The target is a ubiquitin-like domain-containing protein from Eubacteriales. Its binding site comprises an exposed strand edge, the loop that follows, and a helical face whose hydrophobic residues are bordered by charged ones.

Target sequence: METKLLITLDIASISQSFEVLVPDFLKVKELIPLFVKIAEELSGKMYQSSGTEFLCSCAENTLLDANSTLGEYHIKNGDRFILL

The starting design is a 69-residue minibinder: MKKDNKIIIDFEDPKGAILLKEFIKQLEKTNYSKEELEFYYERFEKQFDQDDPLVKKILKVLKEKIEAQ

All structures here, and every rise or fall in binding, are computed rather than measured.

At the outset, binder Ile9 pairs its backbone with target Glu19 and Leu21. The binder's first helix lies against the helical face around target Leu34, and its second meets target Phe25 and Leu26. Each design is made from, and compared with, the best design so far.

## Glu22 and Phe44

What do Glu22→Arg/Phe44→His do to the binder? Predicted binding is greatly reduced. Glu22 lies against target Leu34 and Lys37, and Phe44 against target Phe25 and Leu26. The variant cannot be placed reliably, so we can only infer that arginine repels the lysine or that histidine is too polar for the loop.

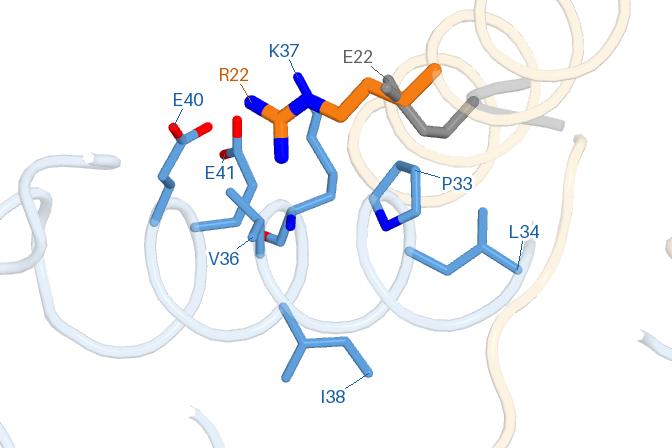
Glu22→Arg overlaid on the earlier pose near target Leu34 and Lys37, with the old side chain gray, the new one orange and target residues blue. Here and below, any dashes link polar atoms that lie close in one sampled model; only those that persist from model to model count as bonds in the text.

## Phe11 and Glu22

Do the larger side chains of Phe11→Trp/Glu22→Phe help? The pair is computed to be unfavorable, and its binding geometry is uncertain. Binder Phe11 sits among target Pro23, Leu26 and Leu34, where tryptophan may not fit, though phenylalanine beside target Lys37 could also be responsible.

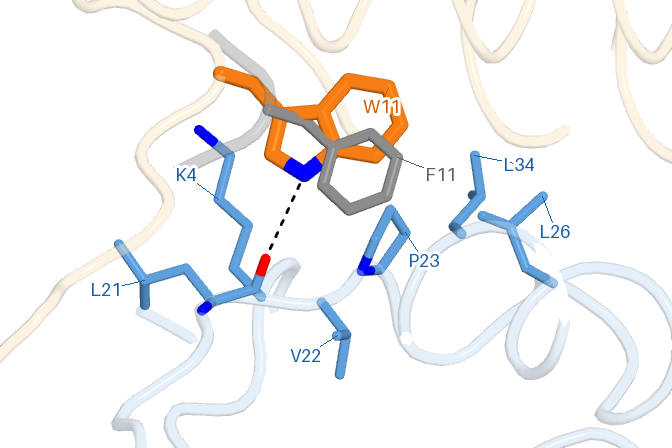
Phe11→Trp with target Pro23, Leu26 and Leu34.

## Ile9 and Glu22

How about Ile9→Phe/Glu22→Leu? This is expected to be a much weaker binder. Besides pairing with the strand, Ile9 rests its side chain on target Val20, Ile38 and Leu42. A ring might pry the backbones apart, but no dependable arrangement emerges, and the part played by binder Leu22 is unknown.

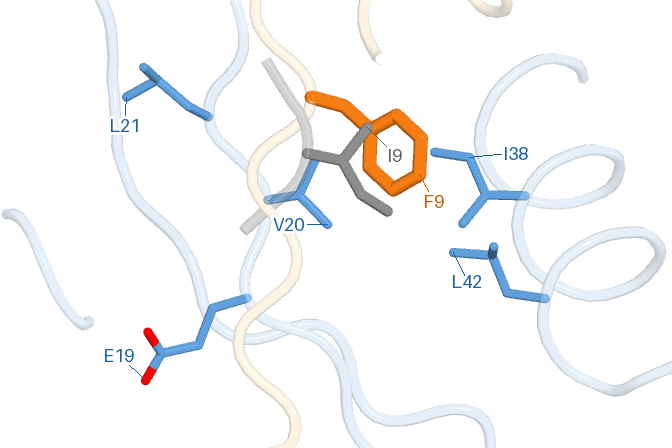
Ile9→Phe with target Val20, Ile38 and Leu42.

## Phe23 and Gln47

What follows from Phe23→Gly/Gln47→Ile? The design is far inferior by the score, with no clear placement on the target. Glycine removes the ring that covers target Leu26 and Glu30, and may also loosen the first helix. Replacing Gln47, beside target Phe25, could add to the cost.

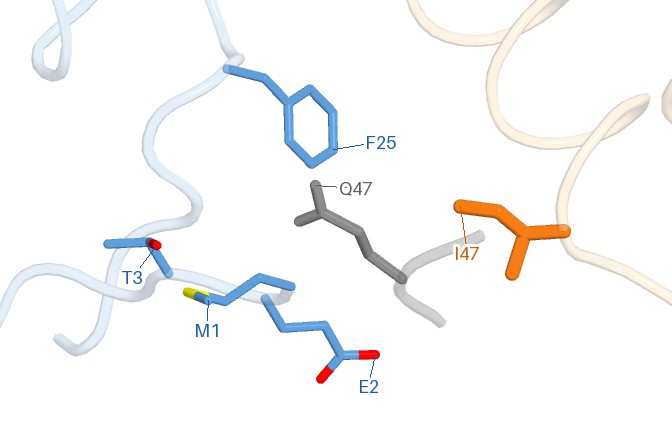
Gln47→Ile overlaid on the earlier pose, near target Thr3 and Phe25.

## Glu22 and Tyr40

Suppose one helix gains a ring and another loses one, through Glu22→Trp/Tyr40→Val? The change is predicted to be strongly deleterious. Tyr40 touches target Phe25 and Leu26 and hydrogen-bonds to the backbone of target Lys27. Valine probably lacks the reach, and tryptophan may crowd target Leu34, but the new contacts are unresolved.

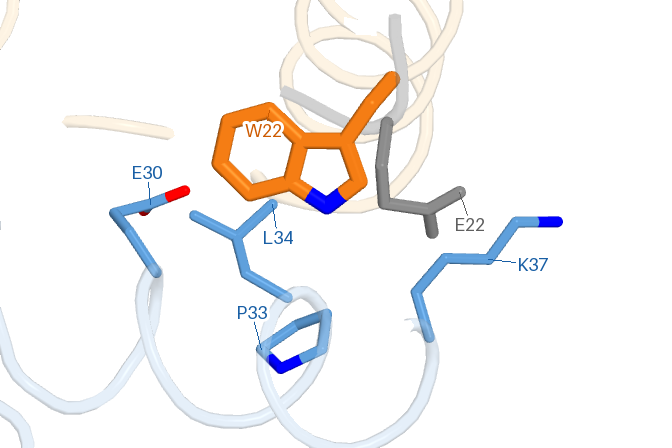
Glu22→Trp overlaid on the earlier pose, near target Leu34 and Lys37.

## Lys3 and Ile7

Do Lys3→Arg/Ile7→Met, in the binder's opening loop, make a difference? Predicted binding is essentially unchanged. Arg3 gives up a glancing contact with target Ser15 and Ser17. Met7 keeps the backbone hydrogen bond to target Glu19 and reaches target Leu42, without evident net benefit.

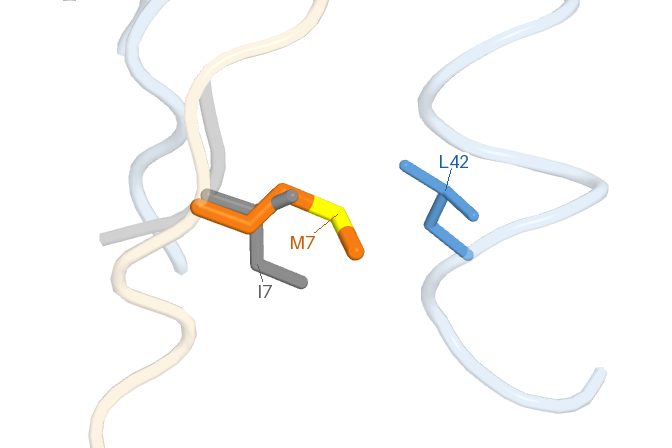
Ile7→Met with target Leu42.

## Lys3 and Asn5

And Lys3→Asn/Asn5→Ser, in the same loop? They are predicted to be neutral. The old residues only graze the target between Ser15 and Phe18, and the new ones make no lasting contact, so little seems at stake. The starting design remains the best design so far.

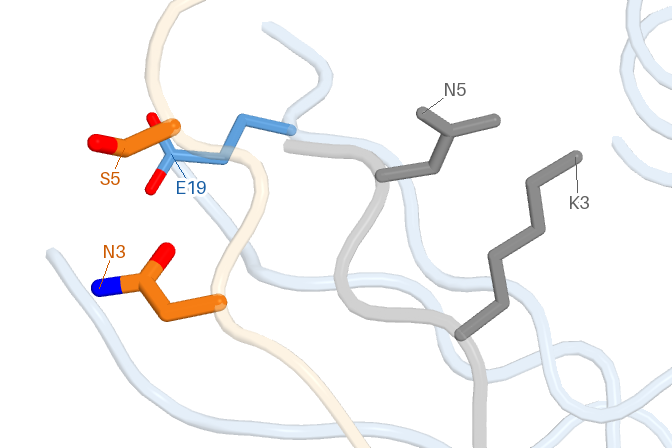
Asn5→Ser and Lys3→Asn with target Glu19, the old binder overlaid on the new pose.

## Ile9 and Leu19

What would you expect of Ile9→Leu/Leu19→Arg? Predicted binding falls sharply, leaving no trustworthy model of the complex. Leu19, in the first helix, covers target Leu34 and Ile38, so arginine would probably bury a charge on hydrophobic surface. Leucine's different branching at position 9 might also fit less well against target Val20.

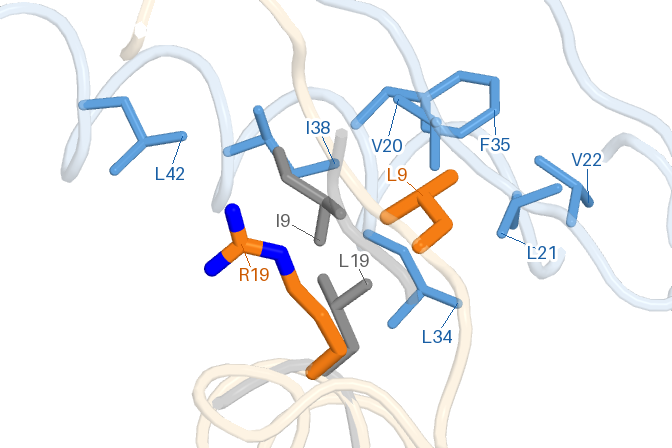
Ile9→Leu and Leu19→Arg overlaid on the earlier pose, with target Val20, Leu34 and Ile38.

## Ile18 and Gln26

How does the first helix take Ile18→Phe/Gln26→Met? The result is expected to be a much stronger binder and becomes the best design so far. Phe18 keeps the contacts with target Lys37 and Glu41 and adds Ile38. Where Gln26 meets only target Pro33, Met26 also reaches Glu30 and Leu34, and binder Tyr40 gains a hydrogen bond to target Glu30. Fuller coverage of the hydrophobic face is the likely reason, though neither mutation can be credited alone.

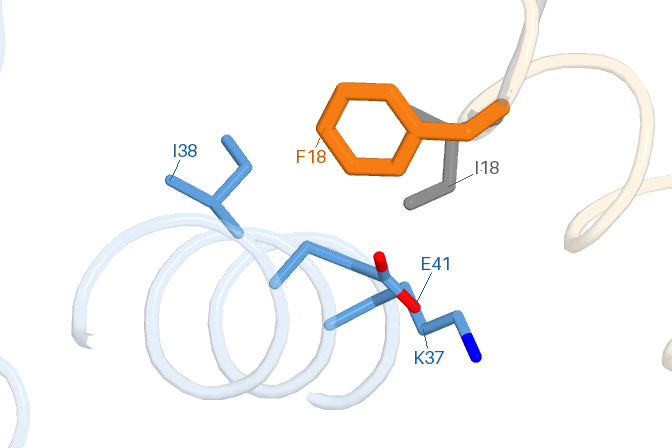
Ile18→Phe with target Lys37, Ile38 and Glu41.

## Phe23 and Phe44

With Phe18 and Met26 carried forward, what comes of Phe23→Tyr/Phe44→Glu? The pair is computed to be highly unfavorable, and its position on the target is unsettled. Both phenylalanines touch target Leu26. Glutamate would bring charge to that nonpolar patch, while tyrosine's hydroxyl may be hard to accommodate.

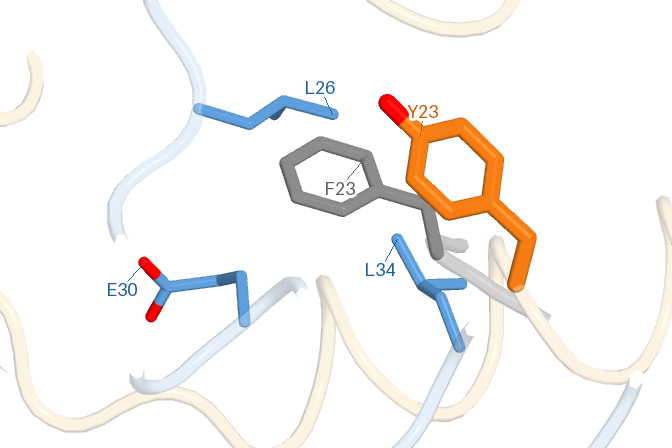
Phe23→Tyr overlaid on the earlier pose, with target Leu26, Glu30 and Leu34.

## Glu36, Phe39 and Phe48

Do the conservative mutations Glu36→Gln/Phe39→Tyr/Phe48→Trp matter? Together they are inferior by the score. Tyr39 adds a hydrogen bond to the backbone of target Phe25, and Trp48 stays on target Pro23 and Phe25. But Gln36 forfeits salt bridges to target Lys27 and Lys29, and binder Gln47 loses its bond to target Thr3 and contact with Phe25. Those losses plausibly outweigh the gain.

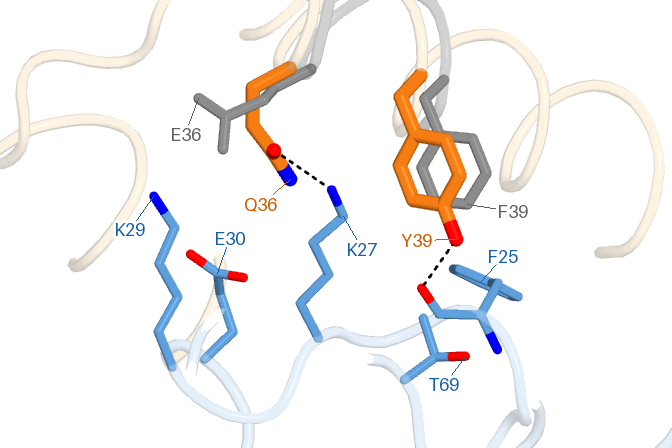
Phe39→Tyr and Glu36→Gln with target Phe25, Lys27 and Lys29.

## Glu22 and Phe39

What if that tyrosine has another partner, in Glu22→Val/Phe39→Tyr? Predicted binding stays about level, and neither mutation is kept. Val22 still touches target Leu34 and Lys37 but loses glutamate's salt bridge to the lysine, while Tyr39 again bonds to target Phe25's backbone. The effects may be small, or may cancel.

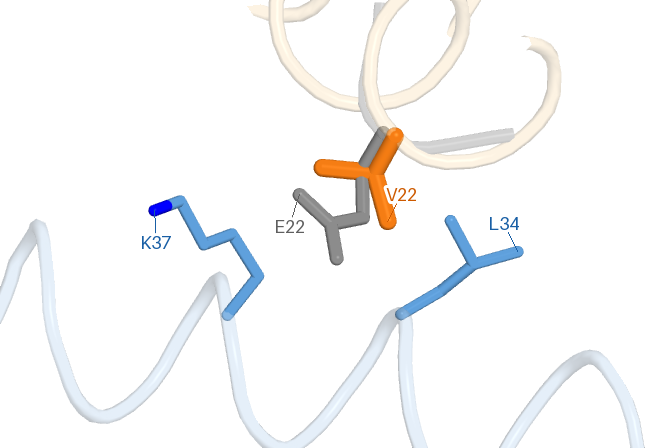
Glu22→Val with target Leu34 and Lys37.

## Glu12, Phe23 and Tyr32

Where do Glu12→Asp/Phe23→Asn/Tyr32→Asp lead? To a design expected to bind far more weakly. Asp12 preserves the salt bridge to target Lys4, but Asn23 leaves target Leu26 and Glu30 for Leu34. Asp32 pairs with target Lys29, yet puts negative charge beside target Glu30, where tyrosine offers a hydrogen bond. Binder Glu36 also loses its bridge to target Lys29, and Tyr40 its bond to target Lys27. Repulsion and lost packing may both contribute.

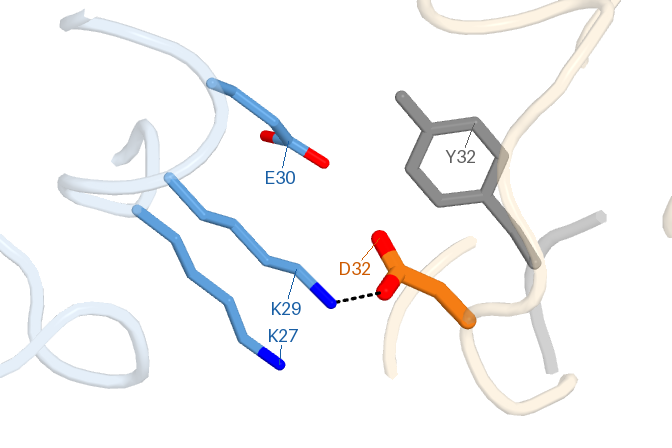
Tyr32→Asp with target Lys27, Lys29 and Glu30.

## Ile8, Tyr32 and Gln47

How do Ile8→Val/Tyr32→Gly/Gln47→Glu fare? They are predicted to be deleterious. Val8 still touches target Leu21, and Glu47 holds target Thr3 but leaves Phe25. Gly32 makes no lasting contact, and target Glu30 loses its hydrogen bonds from both binder tyrosines. A new salt bridge between binder Arg43 and target Asp24 apparently cannot compensate.

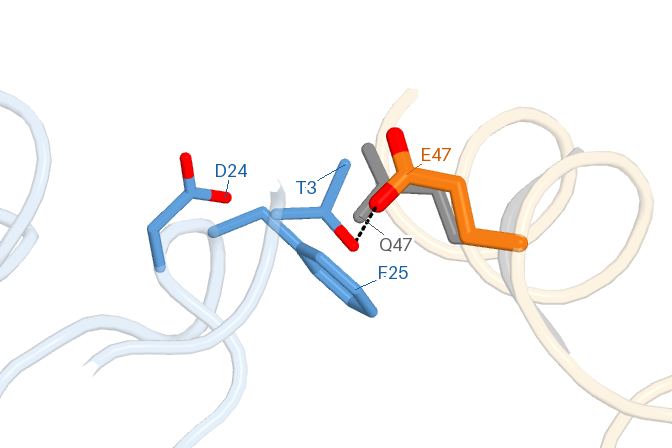
Gln47→Glu with target Thr3, Asp24 and Phe25.

## Tyr32 and Phe44

Is Tyr32→Arg/Phe44→Leu a good trade? It is far inferior by the score. Arginine could in principle pair with target Glu30, and leucine remains hydrophobic, yet no convincing complex results. Perhaps target Phe25 and Leu26 need the broad ring of Phe44, although the loss of Tyr32 may matter as much.

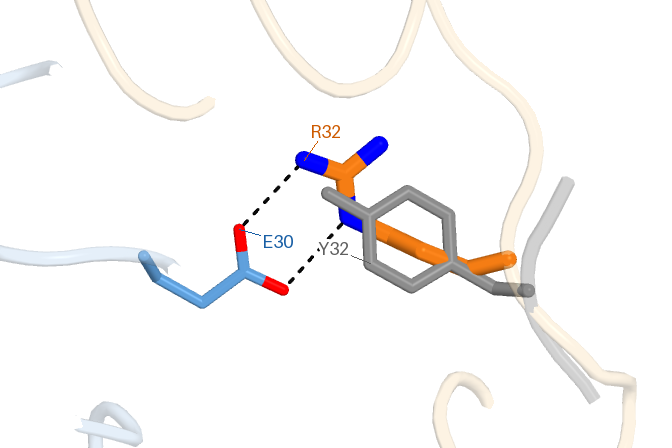
Tyr32→Arg with target Glu30.

## Leu19, Met26 and Tyr32

What about Leu19→Met/Met26→Tyr/Tyr32→His? Predicted binding is reduced. Met19 retains target Leu34 and Ile38, and both Tyr26 and His32 hydrogen-bond to target Glu30. However, binder positions 22 and 26 lose target Leu34, and positions 23 and 32 no longer pack against Glu30. Although binder Phe23 picks up Leu34, poorer packing overall may be the cause.

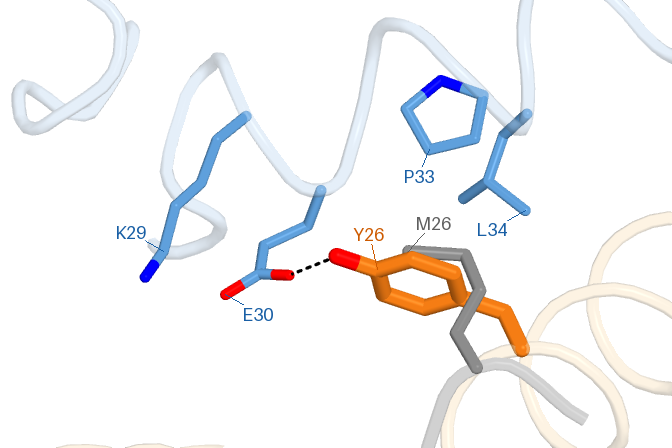
Met26→Tyr with target Glu30, Pro33 and Leu34.

## Lys2 and Thr30

What happens with the loop mutations Lys2→Pro/Thr30→Asn? They are predicted to be beneficial, and both join the best design so far. Neither position holds a contact with the target before or after, so the interface does not explain the gain.

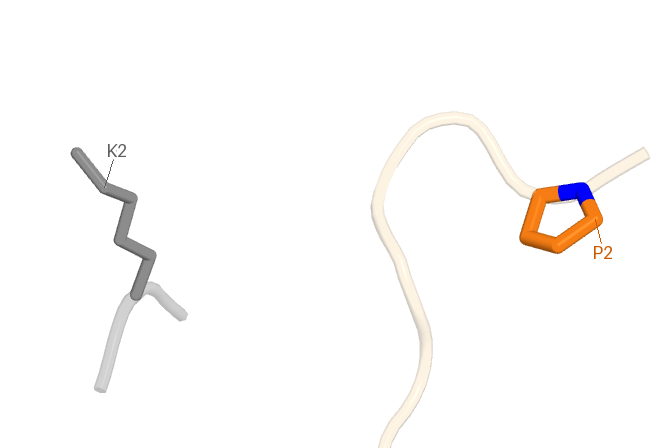
Lys2→Pro, the old binder overlaid on the new pose, with no target residue near enough to draw.

## Asp10, Tyr40 and Phe48

How does this new design respond to Asp10→Thr/Tyr40→Leu/Phe48→Trp? The combination is computed to be very unfavorable, with no reliable binding arrangement. Threonine cannot reproduce Asp10's salt bridge to target Lys4, nor leucine Tyr40's hydrogen bonds to target Lys27 and Glu30. Either loss could matter, as could the bulkier Trp48.

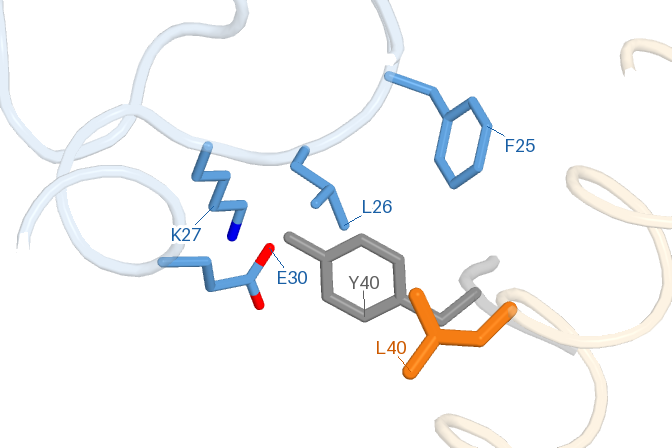
Tyr40→Leu with target Phe25, Leu26, Lys27 and Glu30.

## Ile7, Lys15 and Asp52

Which way do Ile7→Asn/Lys15→Leu/Asp52→His move things? Predicted binding is improved, and all three are kept. Position 7 only brushes target Glu19 before and after, and the other two make no sustained contact. Elsewhere, binder Phe18 gains target Leu42 while binder Ile8 leaves target Leu21, shifts that do not clearly account for the result.

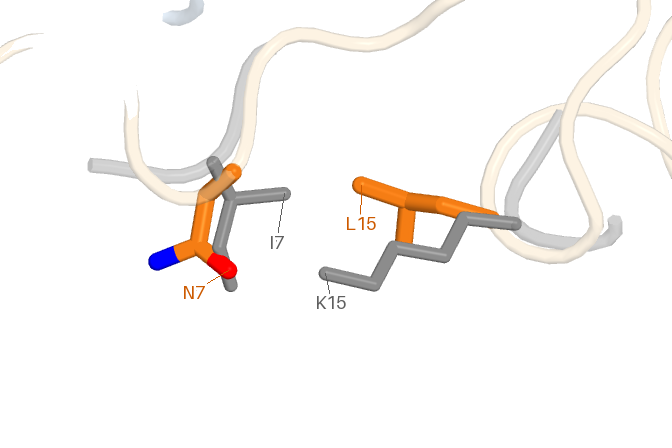
Ile7→Asn and Lys15→Leu, with no target residue near enough to draw.

## What the target wants

The best design overall, far superior to the start by the score, carries Lys2→Pro/Ile7→Asn/Lys15→Leu/Ile18→Phe/Gln26→Met/Thr30→Asn/Asp52→His.

Its sequence: MPKDNKNIIDFEDPLGAFLLKEFIKMLEKNNYSKEELEFYYERFEKQFDQDHPLVKKILKVLKEKIEAQ

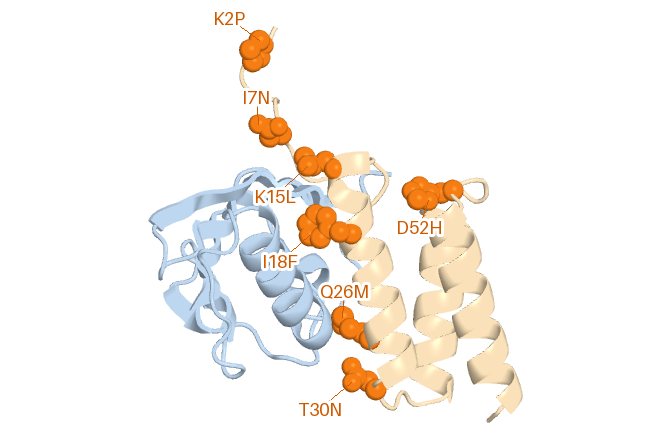
The final complex, with the target pale blue, the binder pale orange and side chains that differ from the start as orange spheres.

The predictions favor a broad hydrophobic interface with a matched polar rim, although every mutation comes in company, so individual roles are inferred. At the strand edge, they favor binder Ile9, with its backbone paired, and Phe11 beside it. On the target's helical face, they favor binder Leu19 and Phe23, with large nonpolar residues, Phe18 and Met26, extending the coverage. Around target Phe25 and Leu26, they favor aromatic rings, especially binder Tyr40 and Phe44, supported by Phe39 and Phe48.

At the rim, the favored design sets Asp10 and Glu12 against target Lys4, Glu36 against target Lys27 and Lys29, and Tyr32 and Tyr40 against target Glu30. The binder's first few residues tolerate change, as does the pairing of Val22 with Tyr39. The predictions argue against putting charge at binder positions 19 and 44, enlarging 9 and 11, neutralizing 36, or removing the rings at 23, 32, 40 and 44.